Student: The target is catalase, or possibly one domain of it. Its site is mainly a helical stretch with hydrophobic side chains flanked by basic ones.

Target sequence: MQYNKEYRNYILQNINYLRYVIHHKWLVFVEACKLGIPWRGILHDLSKFTPAEWGPRAAALGKSLPSYLDEAGWYQPENVDNALAAGWLHHYHHNRHHWQWWVVHLDARTVKVLPMTDPYRREMLADWRAVARMPGRQAMLPWYRENKGKMRLHPETRAWLEKELGLCDSESVDSKEGEG

Starting minibinder: SDEEELAEIKGVPFNIEDKAAKLGSKGKLFLEKLDKKLEEMDEIFDESIDEVVESPEGLEKLLEKLSSFDFSDILN

The predicted pose of the binder on its target:
Amino acid sequence: MQYNKEYRNYILQNINYLRYVIHHKWLVFVEACKLGIPWRGILHDLSKFTPAEWGPRAAALGKSLPSYLDEAGWYQPENVDNALAAGWLHHYHHNRHHWQWWVVHLDARTVKVLPMTDPYRREMLADWRAVARMPGRQAMLPWYRENKGKMRLHPETRAWLEKELGLCDSESVDSKEGEG
Amino acid sequence: SDEEELAEIKGVPFNIEDKAAKLGSKGKLFLEKLDKKLEEMDEIFDESIDEVVESPEGLEKLLEKLSSFDFSDILN
């Protein structure tokens, strides 16, 4: 018995997404072990198995250029459709290792950014290292340099992260105040 | 750069055991077993994908292989 082309594509989307999720969770566990947080690695991204996140993400894999990726294979949000965005919203609300969980929109003009606690900032870094090990993905440091301006990180979180990445502001230029 | 290449290498008051101790040999072996096991998982997908997209029987076979995937070799 054979499927028609549309059903084959549907099956392929879901199998490719399953393979991706297994691969990603596996690599996050490996990187989490290196960072001393194996339990966070085991718990990482369990919400991806919910319908709210699985459906839109699997469907996005069926497109020749997924709306959430740039040409180098990294996250690009400008053209994300509403179904995929709702899945990302669910994901960010359930996963404190995404910096978006720590951002509070108090009103239309006012945003407060909180420092990520240590288990979750380590998990964020494990997540990024795992993504960089997936086939076809950009190396983590070039990606971070290109995208860090798109992130709302508390100064404490950013300082910790850049120290872990080996990105120092090596010269403290003379911050001078008056020298009085 | 190589770090200093070292650097300075030989003169450095540098304890390689201290730098390597964070991830012991058993930890490194465990991570190597995990990577090998991931390759086995990938082989299941590679072996199955053509049948899966052709018929429901192929999909059932893949799901059966995944549900019976054996982790015992990384636990020993």
């Amino acid at each position: 018995m054979q499927y028609n082309k549309e059903y084959r594509n549907y099956i392929l989307q879901n199998i490719n997404y399953l393979r991706y999720v297994i691969h990603h969770k596996w690599l996050v566990f490996v990187e989490a072990c290196k960072l001393g947080i194996p339990w966070r690695g085991i718990l990482h991204d369990l919400s991806k198995f919910t319908p709210a996140e699985w459906g839109p993400r699997a469907a996005a894999l069926g497109k020749s250029l997924p709306s959430y990726l740039d040409e180098a294979g990294w996250y690009q949000p400008e053209n994300v459709d509403n179904a995929l965005a709702a899945g990302w919203l669910h994901h960010y609300h359930h996963n404190r290792h995404h910096w978006q969980w720590w951002v509070v929109h108090l009103d239309a003009r006012t945003v407060k950014v909180l420092p990520m606690t240590d288990p979750y900032r380590r998990e964020m870094l494990a997540d990024w290292r795992a993504v960089a090990r997936m086939p076809g993905r950009q190396a983590m440091l070039p990606w971070y340099r290109e995208n860090k301006g798109k992130m709302r990180l508390h100064p404490e979180t950013r300082a910790w992260l850049e120290k872990e990445l080996g990105l120092c502001d090596s010269e403290s230029v003379d911050s001078k105040e008056g020298e009085g | 750069s190589d770090e200093e290449e070292l650097a300075e290498i030989k003169g450095v008051p540098f304890n390689i055991e201290d730098k390597a101790a964070k991830l012991g040999s058993k930890g490194k072996l465990f991570l190597e077993k995990l990577d090998k096991k991931l390759e086995e998982m990938d082989e299941i997908f590679d072996e199955s994908i053509d049948e899966v997209v052709e018929s429901p029987e192929g999909l059932e076979k893949l799901l059966e292989k995944l549900s019976s995937f054996d982790f015992s070799d990384i636990l020993n």

How does the binder sit?

Tutor: Its second helix lies along target R8 to K34. Structures and effects on binding alike are computational calls from a model, not measurements.

Student: Take D to T at position 42 and L to Q at 66. Binder D42 salt-bridges target R19 and hydrogen-bonds target H23; binder L66 grazes target L18. Does this mutant hold on more tightly?

Tutor: Seemingly not; its predicted grip loosens greatly, and no reliable pose emerges. Threonine lacks the charge to pair with arginine, which may contribute.

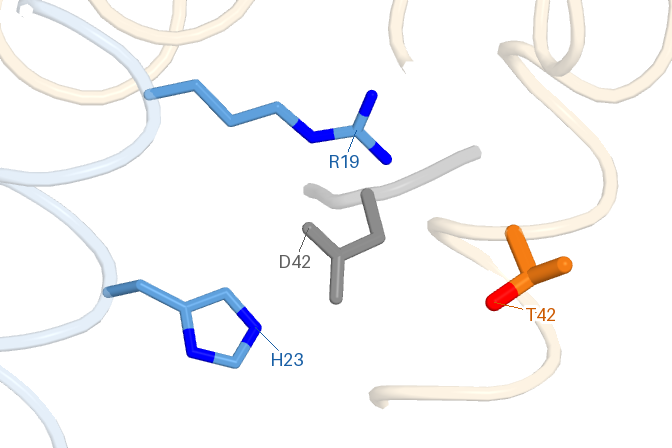
D to T at 42 overlaid near target R19 and H23, with the old side chain gray, the new orange and target residues blue. In every panel, a dashed line is a polar contact in that particular model; the description keeps to bonds found in a majority of the models.

Student: Verdict on E to N at 54 and S to Y at 55? Both originals brush target Y3.

Tutor: Predicted to be highly detrimental, with the binder's placement uncertain. Such faint contacts don't explain it.

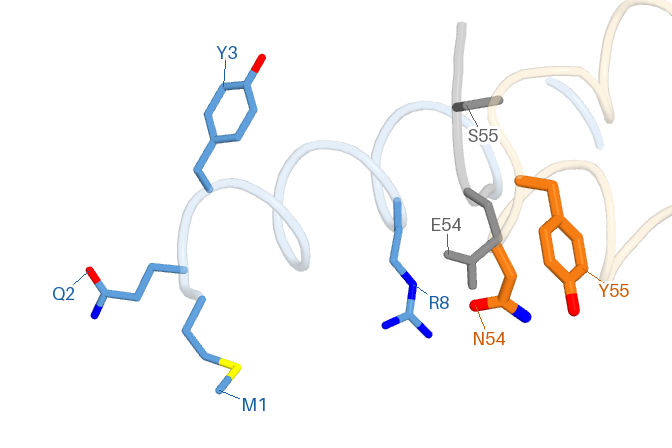
E to N at 54 and S to Y at 55, near target Y3.

Student: Binder L31 rests on target V30, C33 and K34. Predict the outcome of L to V at 31 with D to P at 42, the partner of target R19.

Tutor: Complex formation is predicted to be strongly disfavoured, without a dependable pose. Proline removes the charge and probably disrupts the helix, while valine has less reach.

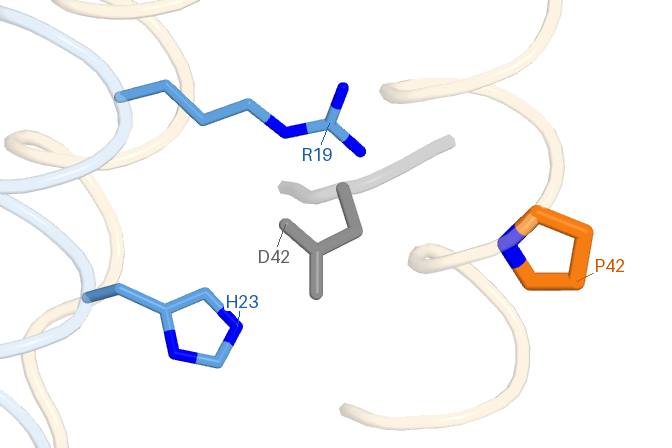
D to P at 42, overlaid near target R19 and H23.

Student: Do E to K at 5 and K to F at 10 compromise recognition? Neither original steadily touches the target.

Tutor: No, predicted recognition improves, making this the running best. The pose shifts: binder F10 meets target C33 and P38, while binder F14, D18 and A20 reach target W39, P119 and R122, respectively. The ring plausibly suits that nonpolar patch, though binder K5, still without steady contact, could help indirectly.

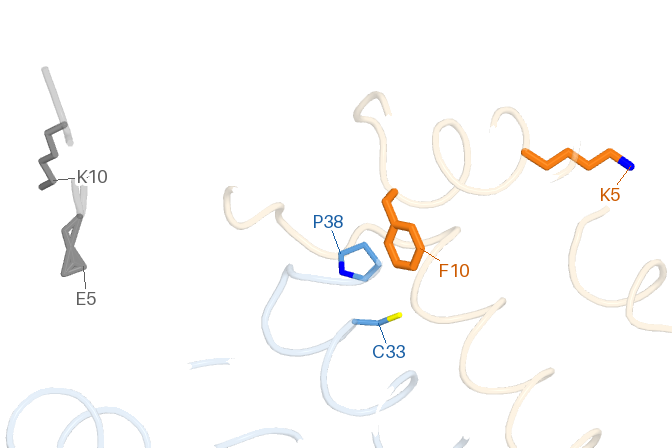
K to F at 10 and E to K at 5, with target C33 and P38.

Student: Next come D to W at 42, which pairs with target R19, and F to W at 71, which leans on target W26. Weaker or stronger partner?

Tutor: Much weaker than the running best, it appears, with no convincing pose. Lost charge pairing or added bulk could be responsible.

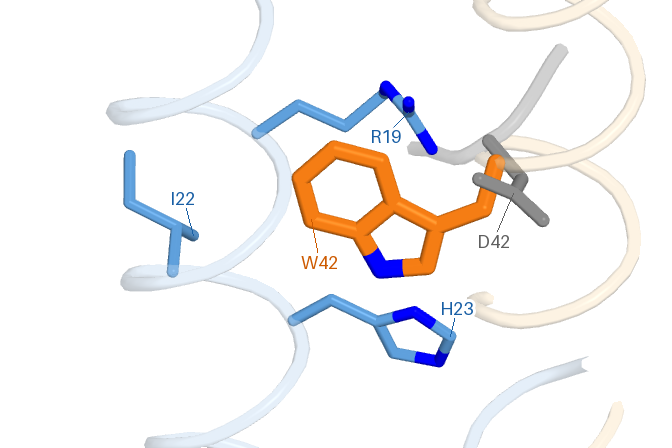
D to W at 42, near target R19, I22 and H23.

Student: How does binding shift with E to I at 3 and L to I at 34? Binder E3 skims target W39; binder L34 contacts target W26, F29 and V30, with a backbone hydrogen bond to W26.

Tutor: The prediction shifts downward. Binder I3 still skims, and I34 keeps the packing but loses the hydrogen bond. Binder D18 leaves target P119 for I37 and W39. Isoleucine's branching near the backbone may suit the helix less well.

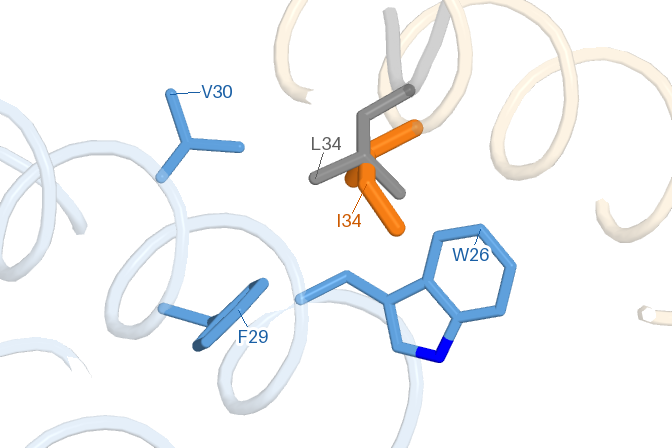
L to I at 34, with target W26, F29 and V30.

Student: Binder D18 touches target P119, and binder L38 covers target H23, W26 and L27. Do D to E at 18 and L to P at 38 tighten the hold?

Tutor: Seemingly not; the modelled grip is far looser and the pose unresolved. Proline likely distorts the main binding helix, though the longer acid may also matter.

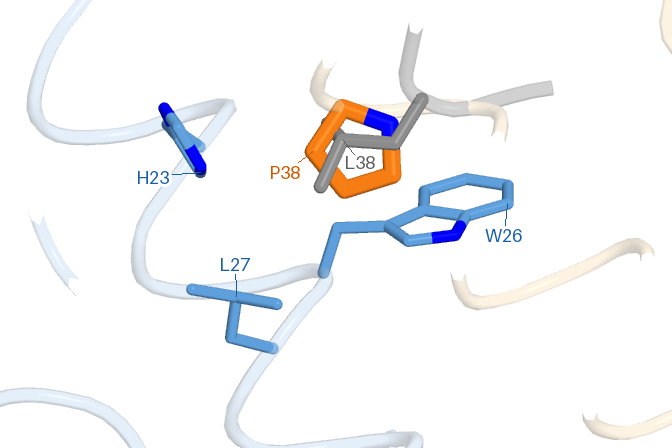
L to P at 38, near target H23, W26 and L27.

Student: Verdict on E to R at 3, D to A at 42 and F to Y at 45? The originals respectively graze target W39, pair with R19, and nestle among I15, L18, R19 and I22.

Tutor: Severely detrimental in the model, which cannot place the binder confidently. Alanine forfeits the salt bridge, and tyrosine may push a hydroxyl into greasy surroundings.

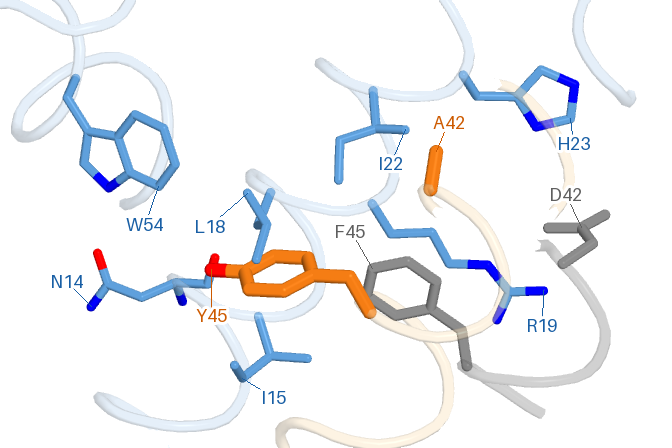
F to Y at 45 and D to A at 42, overlaid near target I15, L18, R19 and I22.

Student: Predict the outcome of D to P at 18 and K to D at 37, which touch target P119 and W26, respectively.

Tutor: Complex formation is predicted to be disfavoured. Binder P18 meets target R122 and binder D37 stays on target W26, but the pose moves and binder F10 leaves target C33 and P38. Proline may be reshaping the loop.

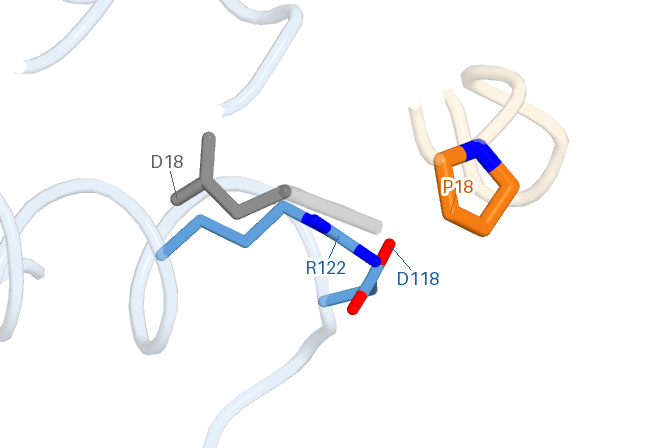
D to P at 18, with target D118 and R122.

Student: Consider E to K at 17, L to F at 38 and L to F at 62. Binder E17 has no steady contact, L38 covers target H23, W26 and L27, and L62 touches target I15. Is recognition compromised?

Tutor: No, it is predicted to improve, and this becomes the running best. Binder K17 lies against target W39 and L43, F38 against target I22, H23 and W26, and F62 against target I15. Binder V12 gains a backbone hydrogen bond to target W39, while binder D35 loses a salt bridge to target R133. Broader packing may outweigh such losses, but no single change can be credited.

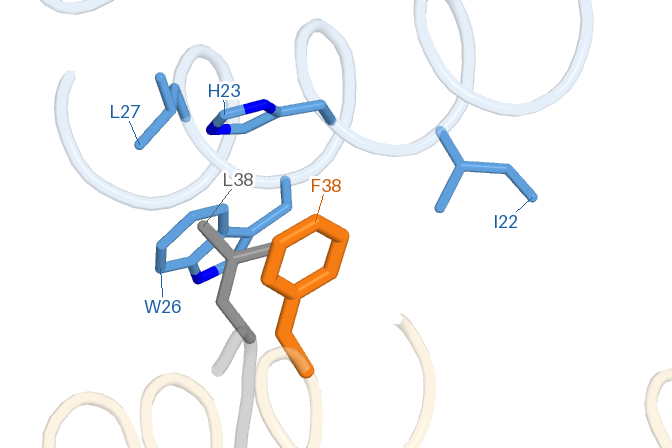
L to F at 38, with target I22, H23, W26 and L27.

Student: Weaker or stronger with D to N at 18, beside target P119, and F to L at 45, amid target I15, L18, R19 and I22?

Tutor: Far weaker, it appears, and no trustworthy pose forms. Leucine may underfill the ring's space, and asparagine drops a charge.

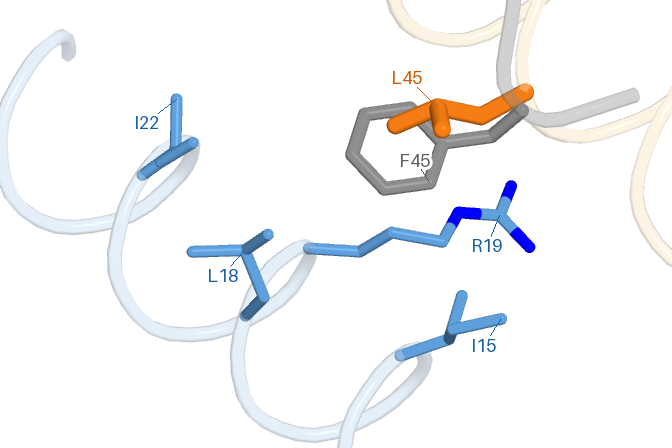
F to L at 45, near target I15, L18, R19 and I22.

Student: Binder L31 now sits on target F29, V30 and C33, and binder E57 barely reaches target M1. How does binding shift with L to W at 31 and E to F at 57?

Tutor: Steeply downward in the prediction, leaving the pose in doubt. Tryptophan may be too large there.

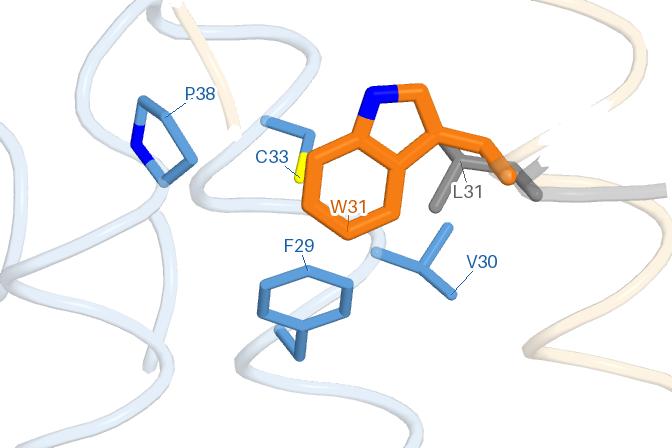
L to W at 31, overlaid near target F29, V30 and C33.

Student: Do P to A at 13 and D to I at 18 give a tighter hold? Binder P13 brushes target W39, and D18 touches target P119.

Tutor: Seemingly not; the predicted grip slackens sharply. Binder A13 only grazes target F29, I18 has no steady contact, and binder E3 and L6 leave target W39. The original residues may help shape this loop.

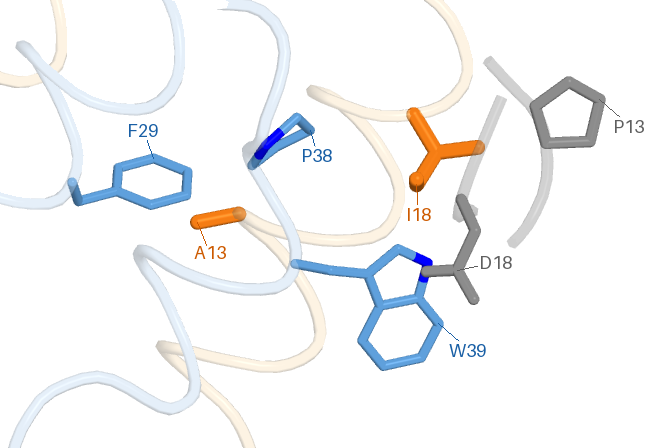
D to I at 18 and P to A at 13, with target F29, P38 and W39.

Student: Verdict on D to E at 35 and L to I at 66? Binder D35 touches and hydrogen-bonds target W26; L66 skims target L18.

Tutor: Beneficial, by prediction, so it becomes the running best. Binder E35 contacts target W26 without that bond, I66 has no steady contact, and binder D42 regains a backbone hydrogen bond to target R19. Contacts explain little here, though glutamate generally favours helices more than aspartate does.

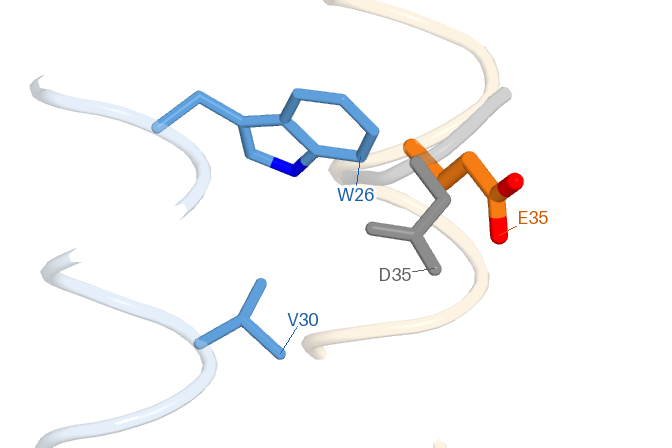
D to E at 35, with target W26 and V30.

Student: Predict the outcome of V to E at 12 and E to A at 35. Binder V12 packs against target P38 and W39, hydrogen-bonding the latter through backbone; E35 touches target W26.

Tutor: Complex formation is predicted to be heavily disfavoured, with no credible pose. Burying glutamate against nonpolar rings is probably costly, and alanine offers less surface.

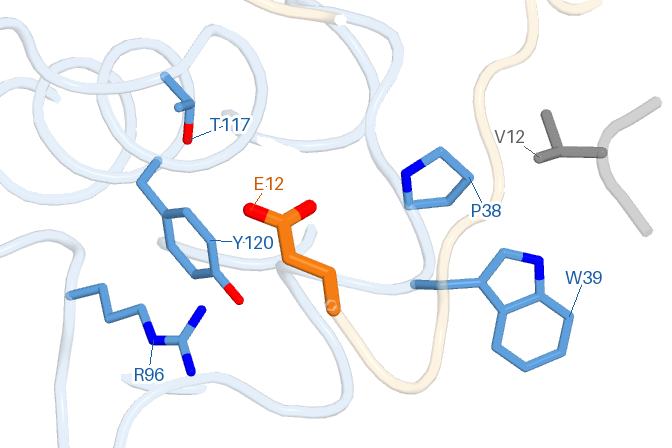
V to E at 12, overlaid near target P38 and W39.

Student: Binder D18 now salt-bridges target R40 and touches P119. Binder S55 contacts target Q2, with a backbone hydrogen bond to Y3. Do D to A at 18 and S to D at 55 compromise recognition?

Tutor: Yes, predicted recognition suffers badly. Neither new residue keeps steady contact, and binder V12 leaves target P38 and W39. Losing both attachments may unseat the binder.

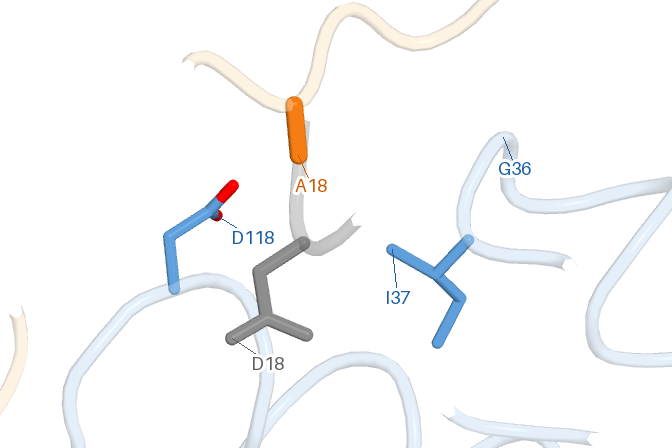
D to A at 18, with target G36, I37 and D118.

Student: Which design is best overall?

Tutor: The one carrying K5, F10, K17, E35, F38, F62 and I66. It is predicted to bind far better than the start, with a confidently modelled interface.

Final sequence: SDEEKLAEIFGVPFNIKDKAAKLGSKGKLFLEKLEKKFEEMDEIFDESIDEVVESPEGLEKFLEKISSFDFSDILN

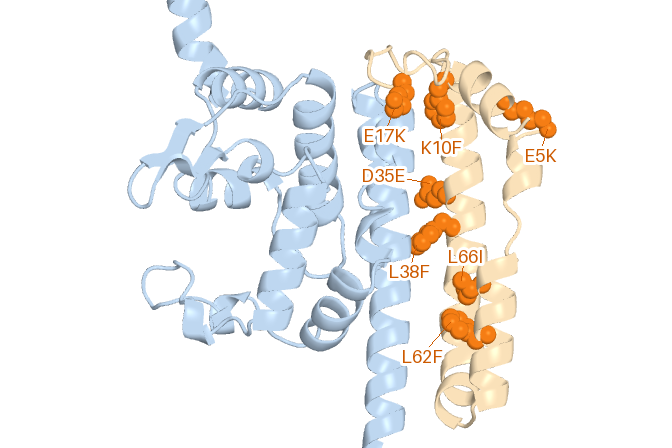
The final complex, with target pale blue, binder pale orange and changed side chains as orange spheres.

Student: What does this target want from a binder?

Tutor: The predictions favour hydrophobic coverage of its helix from I15 to C33, by binder L31, L34, F38, F45 and F62, with binder D42 and D46 pairing with target R19. They also favour covering target P38 and W39, using binder F10, V12, F14 and the long side chain of K17. Binder D18 pairs with target R40, and small S55 sits by target Q2 and Y3.

They disfavour prolines in the binding helix, charge at binder position 12, resizing 31 or 45, and replacing D18, D42 or S55. Every mutant combines changes, so each preference is an inference.